Side-chain replacements in a minibinder against a CHRD domain-containing protein

This site on a CHRD domain-containing protein poses a mixed chemical problem. A strand edge offers backbone groups that need hydrogen-bond partners once water is displaced, while the side chains around it range from greasy phenylalanines to charged arginines.

Target sequence: MASFTARLRGRNEVPPVRTNATGFAVFQEIRRRRHLENENNMDNGRNMENGNNRNHGRRRNAQLRFRLSLRNIRRVTGANIHLGRPGQNGPIVATLFGPSAQGVSFRRGVITGTLRRGDLVGPLAGRSIDALIREIERGNAYVNVQTREHPNGEIRGQIR

Starting binder: MKFELPAEAARELIDNGSADEHYDVIRHIINDGKDGRYRLIIEAPPDVTEEEVREYLRSRYGIL

Folding the sequences together gives this model.
């Protein structure tokens, strides 16, 4: 079961943003294996099968639970995962929060949720959560938090 | 004290109602990915009652 984190600061934006806002994200892989192997299961009767056991073990069942903690940030309009390495801007592949047109402010706050198959967009649309995890493991994914004042991002952190 | 807003109020506050004010408590937004529903939990100091939070939200944002 894998776990990933990101520390979000304005200096990580491209170009850098001067701000007192900070954030911290934790992602935890949740694996729900129905039956990778028949010998492990059965039971239960009910069924099993099916539908297809050709998945790669956890491809259809992987999910990513997230917790995004935010401090001192005004009018957050969105929080997203993007593909990209440090120093590069890239496309959104998952939404953690938003859009909120007017923006929500946090002196202290936390956003939690779970990303599942069907939640990925952009270059990863239609793909399983394992595809996102692979990009995270390659160092190619970051969290970006957008605000009214900084619509392209106020604080950012690579997921590792 | 923790107070969870009803789903429609949470969505309305997130979409439209918080742009001009900081509520100086912890805001816990839960995005479960289904149907765009958010849950919003307000954590306030122990001496603040649920009714006081409801009245504040109603008077400030017109919700609840």
């Amino acid at each position: 079961m894998a776990s990933f984190t990101a520390r979000l600061r304005g200096r990580n934006e491209v170009p850098p943003v001067r701000t007192n806002a900070t954030g911290f994200a934790v992602f935890q892989e949740i694996r729900r294996r129905r039956h990778l192997e028949n010998e492990n299961n059965m039971d239960n009767g009910r069924n099993m099968e099916n539908g297809n056991n050709r998945n790669h073990g956890r491809r259809r069942n992987a999910q990513l639970r997230f917790r995004l903690s935010l401090r001192n940030i005004r009018r957050v309009t969105g929080a997203n995962i993007h593909l990209g390495r440090p120093g590069q801007n890239g496309p959104i592949v998952a939404t953690l929060f938003g859009p909120s047109a007017q923006g929500v402010s946090f002196r202290r706050g936390v956003i939690t949720g779970t990303l599942r198959r069907g939640d990925l967009v952009g270059p990863l649309a239609g793909r399983s959560i394992d595809a996102l995890i692979r990009e995270i493991e390659r160092g190619n994914a970051y969290v970006n938090v957008q605000t009214r004042e900084h619509p392209n991002g106020e604080i950012r952190g690579q997921i590792r | 004290m923790k107070f969870e807003l009803p789903a429609e109020a949470a969505r309305e506050l997130i979409d439209n109602g918080s742009a001009d004010e900081h509520y100086d408590v912890i805001r816990h937004i839960i995005n479960d990915g289904k149907d765009g529903r958010y849950r919003l939990i307000i954590e306030a100091p122990p001496d603040v009652t649920e009714e006081e939070v409801r009245e504040y939200l109603r008077s400030r944002y017109g919700i609840l």

Every structure and every verdict on binding here came from prediction, not measurement. The binder had 64 residues, and all higher residue numbers belong to the target.

In the starting design, the first reference, the binder's second strand paired with target Val110 and Thr112 through Arg27, Ile29 and Asn31. Binder Ile14, Ile29 and Tyr38 gathered around target Phe97. Each mutant was made from the reference, the best design so far, and displaced it only by ranking higher.

I14K+H22N was a poorer predicted binder and could not be placed reliably. Ile14, in the first helix, had rested against target Phe97, whereas loop residue His22 had no stable partner. A charge beside that ring was the likelier culprit, though the replacements were not separated.

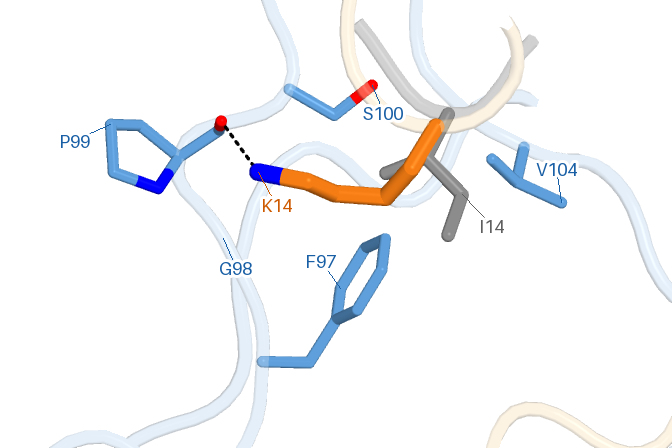
I14K, with the old side chain gray, the new one orange, and target residues including Phe97 and Ser100 blue. These views use one predicted model apiece and draw its polar contacts as dashes; the discussion ignores those that don't recur across predictions.

I14L+H28N also came out behind in the prediction, with no dependable pose. Leucine preserved hydrophobicity at position 14 but changed the branching, while asparagine removed a strand histidine that had lain against target Val110 and hydrogen-bonded to Thr112. Either could have been responsible.

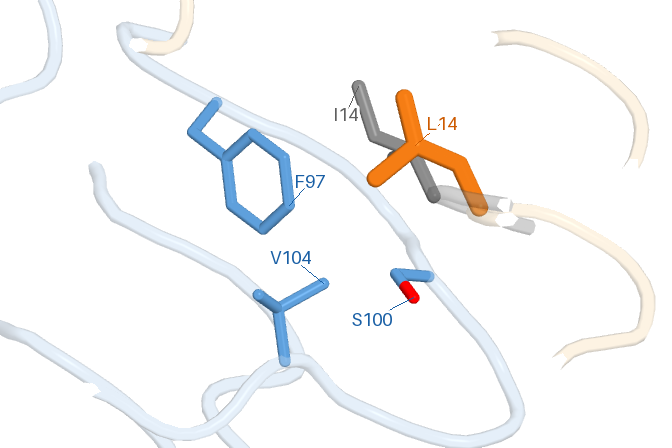
I14L beside target Phe97, Ser100 and Val104.

H22D+H28F was less likely to bind, by the model, and its position was uncertain. Phenylalanine kept a ring at binder position 28 but could not reproduce the hydrogen bond to target Thr112. This pair alone could not distinguish that loss from the new loop charge.

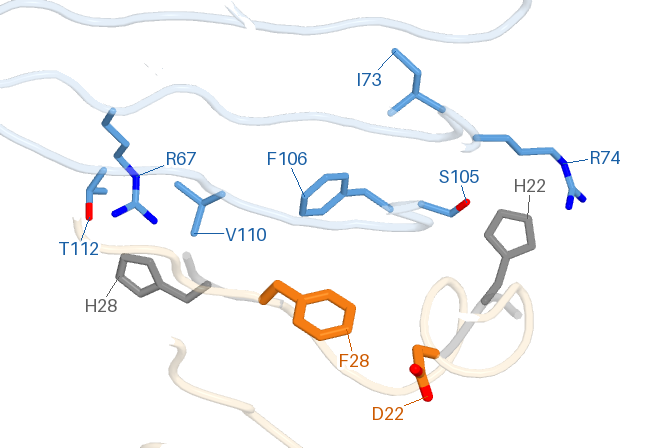
H22D+H28F laid onto the earlier pose, with target residues including Arg74, Val110 and Thr112.

N31L was a far poorer predicted binder, with no convincing placement. Besides pairing with target Thr112 through its main chain, binder Asn31 had hydrogen-bonded to the backbone of Leu96. Leucine is similar in size but lacks the amide, so it probably left that backbone group unsatisfied.

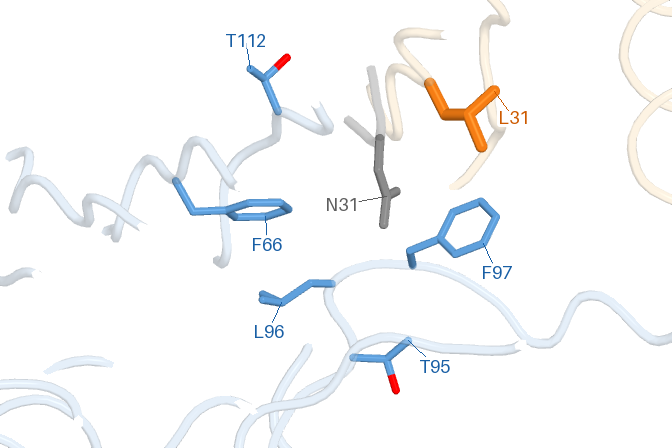
N31L superimposed on the earlier pose, near target Leu96, Phe97 and Thr112.

D15N+V25Y came out about level in the prediction. Helix position 15 only grazed the target loop around Pro99, as either acid or amide. Binder Val25 had brushed Arg108, and tyrosine found no lasting contact, so little was gained or lost.

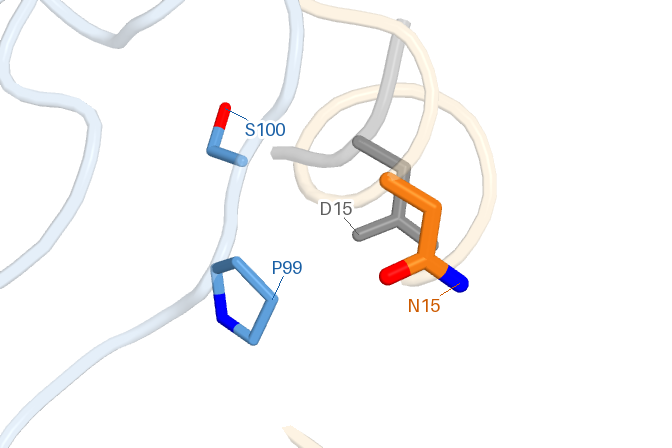
D15N near target Pro99 and Ser100.

I29N was expected to hurt binding severely, and the model settled on no pose. From the pairing strand, Ile29 had nestled among target Phe97, Phe106 and Ile111. An amide there would presumably shed water without finding hydrogen bonds to repay the cost.

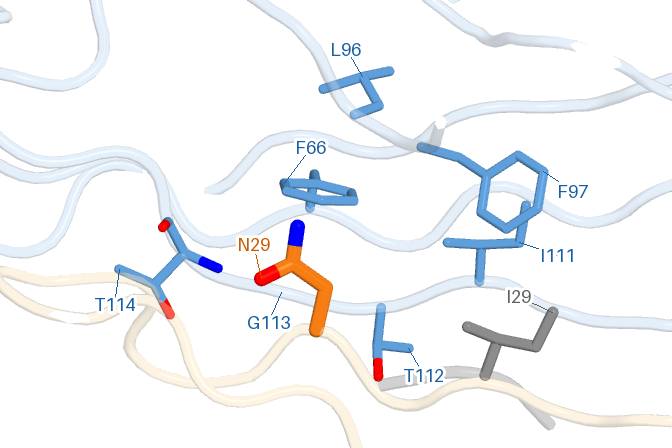
I29N laid onto the earlier pose, with target residues including Phe97, Ile111 and Thr112.

H22D+R27Y came out ahead in the prediction and became the reference. Like the arginine, Tyr27 lay against target Phe106 and paired with Val110, but it exchanged a hydrogen bond to the Ser105 backbone for a main-chain bond with Arg108. Binder His28 let go of Thr112, and Asp32 of Arg116. Since Asp22 made no stable contact, aromatic packing and extended pairing were plausible causes, although R27Y was never tested alone.

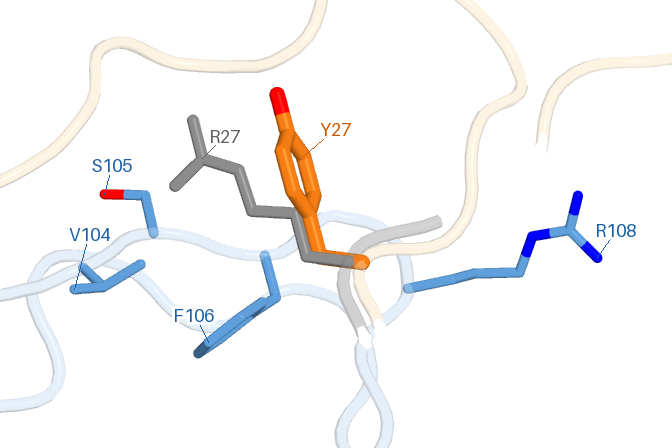
R27Y beside target Ser105, Phe106 and Arg108.

E21S+I26E left predicted binding essentially unchanged. On the binder's strand, Glu26 stayed against target Arg108 and added a salt bridge, and His28 regained Thr112. In the loop, Ser21 lost the glutamate's hydrogen bond to the Arg107 backbone. The gains and loss may have cancelled.

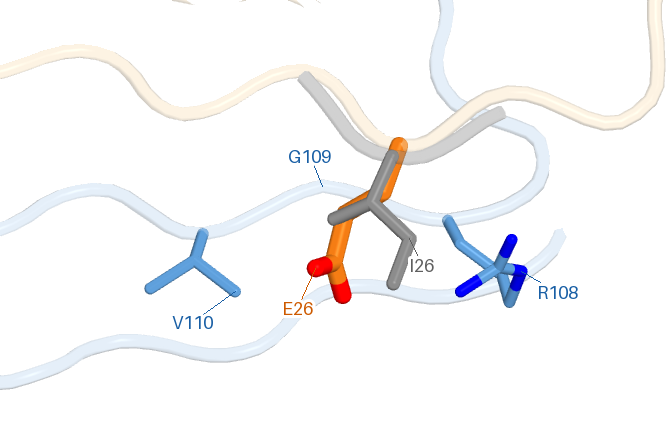
I26E with target Arg108, Gly109 and Val110.

H28F, now alone, was a poorer predicted binder. Both rings leaned on target Val110, and this reference already lacked the Thr112 hydrogen bond, so the contacts did not explain the preference for histidine.

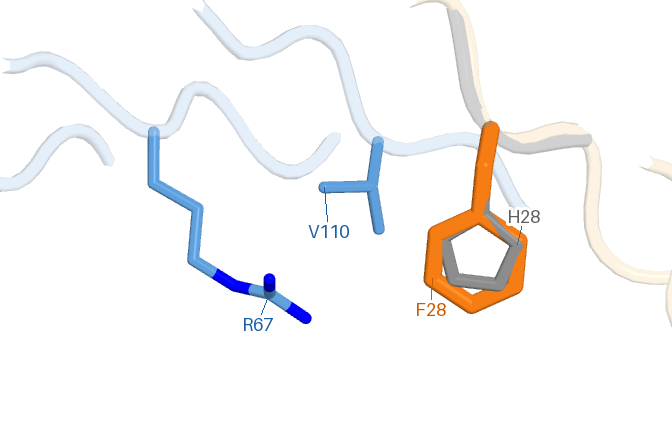
H28F near target Arg67 and Val110.

V25W was more likely to bind, by the model, and was carried forward. Tryptophan, like valine, merely skimmed target Arg108 from the binder's loop. The large ring might have steadied that loop, but no new contact accounted for the gain.

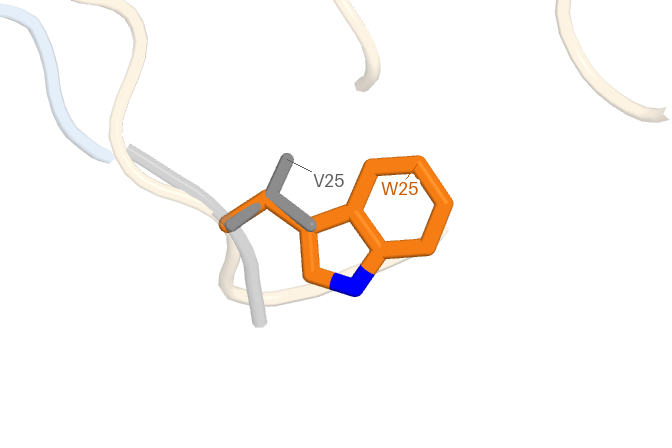
V25W, with no target residue near enough to draw.

D15Y made no appreciable difference to the prediction. In this reference binder Asp15 had a main-chain hydrogen bond with target Gln102, whereas tyrosine only brushed the stretch from Pro99 to Gln102. That bond was apparently dispensable.

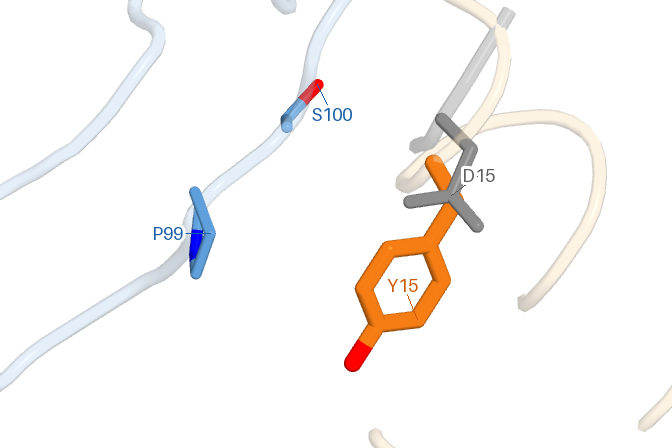
D15Y beside target Pro99 and Ser100.

D24K was expected to hurt binding. Loop residue Asp24 had formed a salt bridge with target Arg108, and lysine found no steady partner. Reversing the charge near an arginine probably cost more than a new bridge from binder Asp22 to Arg107 returned.

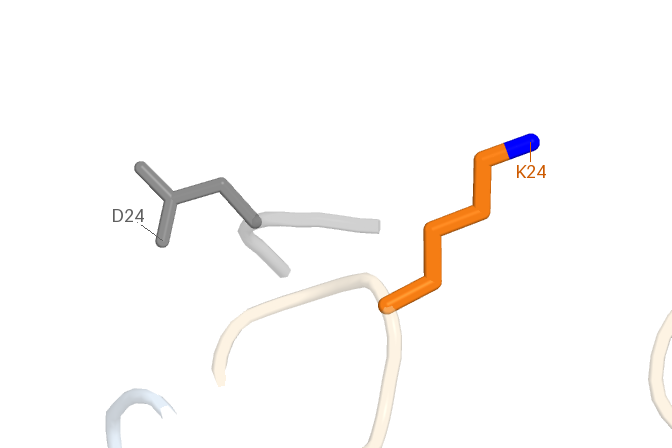
D24K, with the old binder laid onto the new pose and no target residue within drawing range.

G17F+Y27D fell far behind in the prediction. Asp27 kept the backbone bond to target Val110 but lost both the Arg108 bond and the Phe106 packing, while Phe17 stayed peripheral. Binder Ile26 shifted from Arg108 to Val104 and Phe106, and Ala19 met Arg75, suggesting a rearranged interface. Losing the tyrosine ring was a likely cause, though replacing the loop glycine may have contributed.

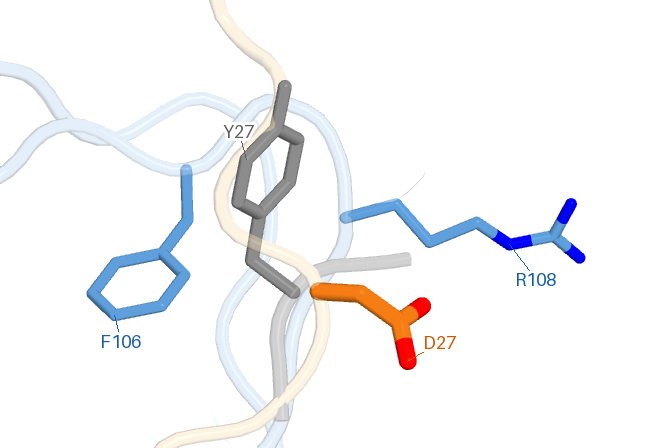
Y27D with target Phe106 and Arg108.

S18L was a better predicted binder and became the reference. Serine had hardly reached the target, but leucine settled against Val104 and Phe106, and binder residues 18 and 20 both made main-chain bonds to Ser105. Binder Asp24 came to lie against Arg108, while Ile29 gave up Phe106. A hydrophobic anchor seemed to draw the loop into register with this target strand.

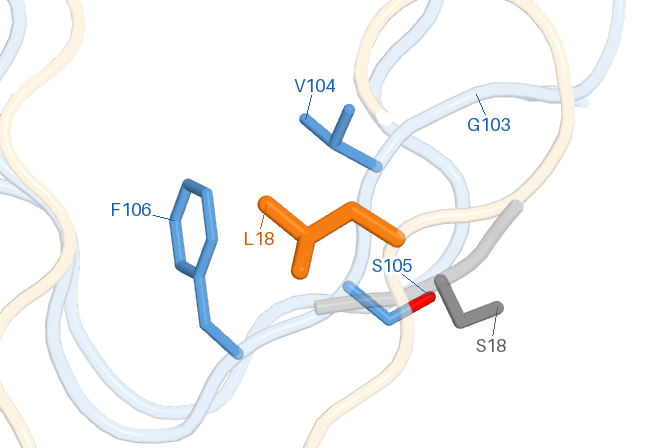
S18L beside target Val104, Ser105 and Phe106.

G17L came out behind in the prediction. Glycine had sat at the margin, whereas Leu17 reached target Val104 and Phe106 and paired with Ser105. Although binder Ile29 regained Phe106, Leu18 lost it, Asp20 lost its Ser105 bond, and Asp24 no longer lay against Arg108. The adjacent leucines probably competed for one patch.

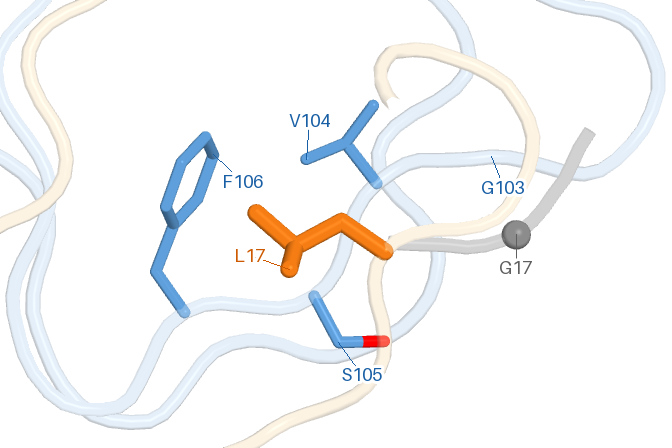
G17L alongside target Gly103 through Phe106.

R37P was expected neither to help nor to hurt. Neither residue engaged the target steadily, and the binder's loop apparently tolerated proline's restricted backbone.

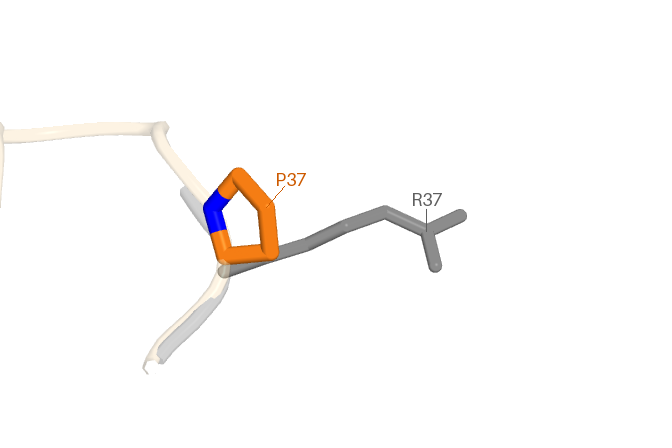
R37P, with no target residue close enough to show.

I26W was far less likely to bind, by the model. Tryptophan kept target Arg108 and added Val110, while binder His28 recovered Thr112 and Ile29 recovered Phe106. However, Leu18 came off Phe106, Asp20 lost Ser105, and Asp24 lost its packing against Arg108. Extra bulk on the strand may have dislodged the preceding loop.

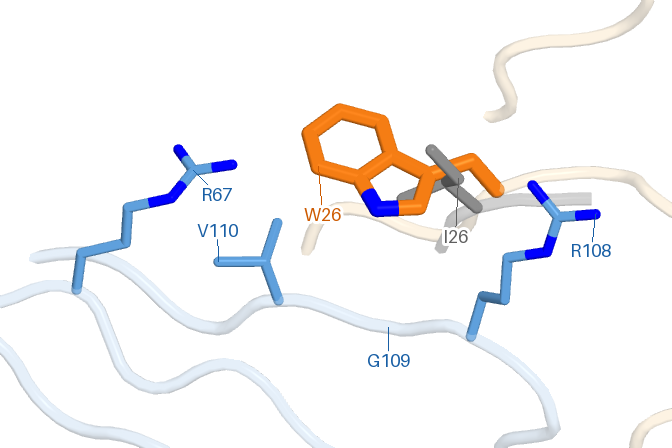
I26W among target Arg67, Arg108, Gly109 and Val110.

Y38Q was a poorer predicted binder. From its loop, Tyr38 had covered target Phe97 and hydrogen-bonded to the Gly98 backbone. Glutamine only grazed Phe97, suggesting that a flexible polar chain could not stand in for a ring bearing a hydroxyl.

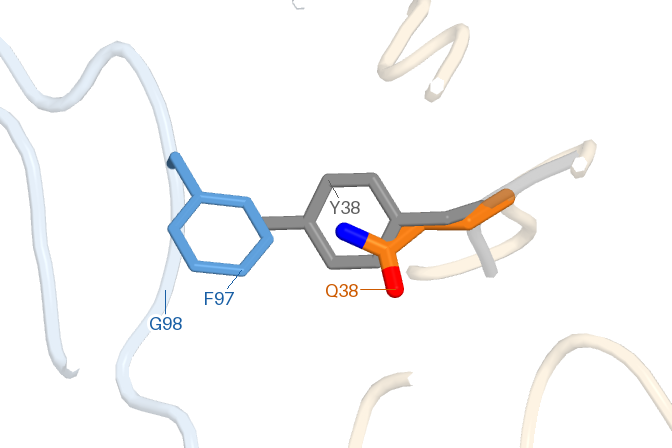
Y38Q beside target Phe97 and Gly98.

The best design overall carried H22D+R27Y, V25W and S18L. It was a far better predicted binder than the start, with a confidently modelled interface.

Final sequence: MKFELPAEAARELIDNGLADEDYDWIYHIINDGKDGRYRLIIEAPPDVTEEEVREYLRSRYGIL

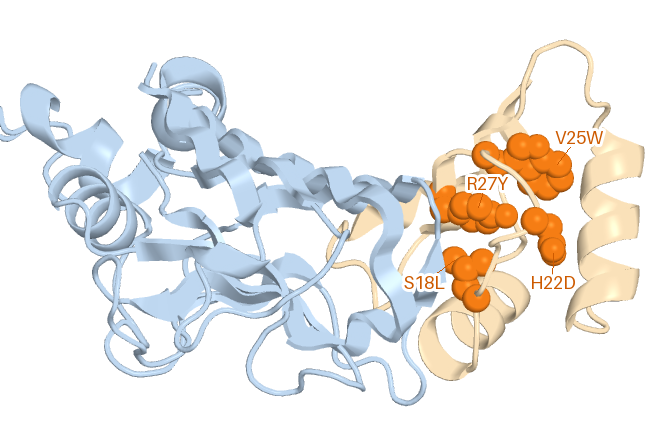
The final complex, with the target pale blue, the binder pale orange and side chains that differ from the start as orange spheres.

The predictions favored a binder strand paired with target Arg108, Val110 and Thr112, and a loop paired with Ser105. Around that backbone they favored hydrophobic cover: Ile14, Ile29 and Tyr38 on target Phe97, and Leu18 and Tyr27 on Phe106. The amide of binder Asn31 and the hydroxyl of Tyr38 supplied partners for the target's backbone. Histidine was preferred to phenylalanine at binder position 28, an acid to a base at 24 and, for unclear reasons, tryptophan to valine at 25, while positions 15 and 37 tolerated what was tried. The predictions argued against polar replacements in the hydrophobic core of the interface, leucine at 31, and added bulk at 17 or 26, where new contacts came at the expense of existing ones.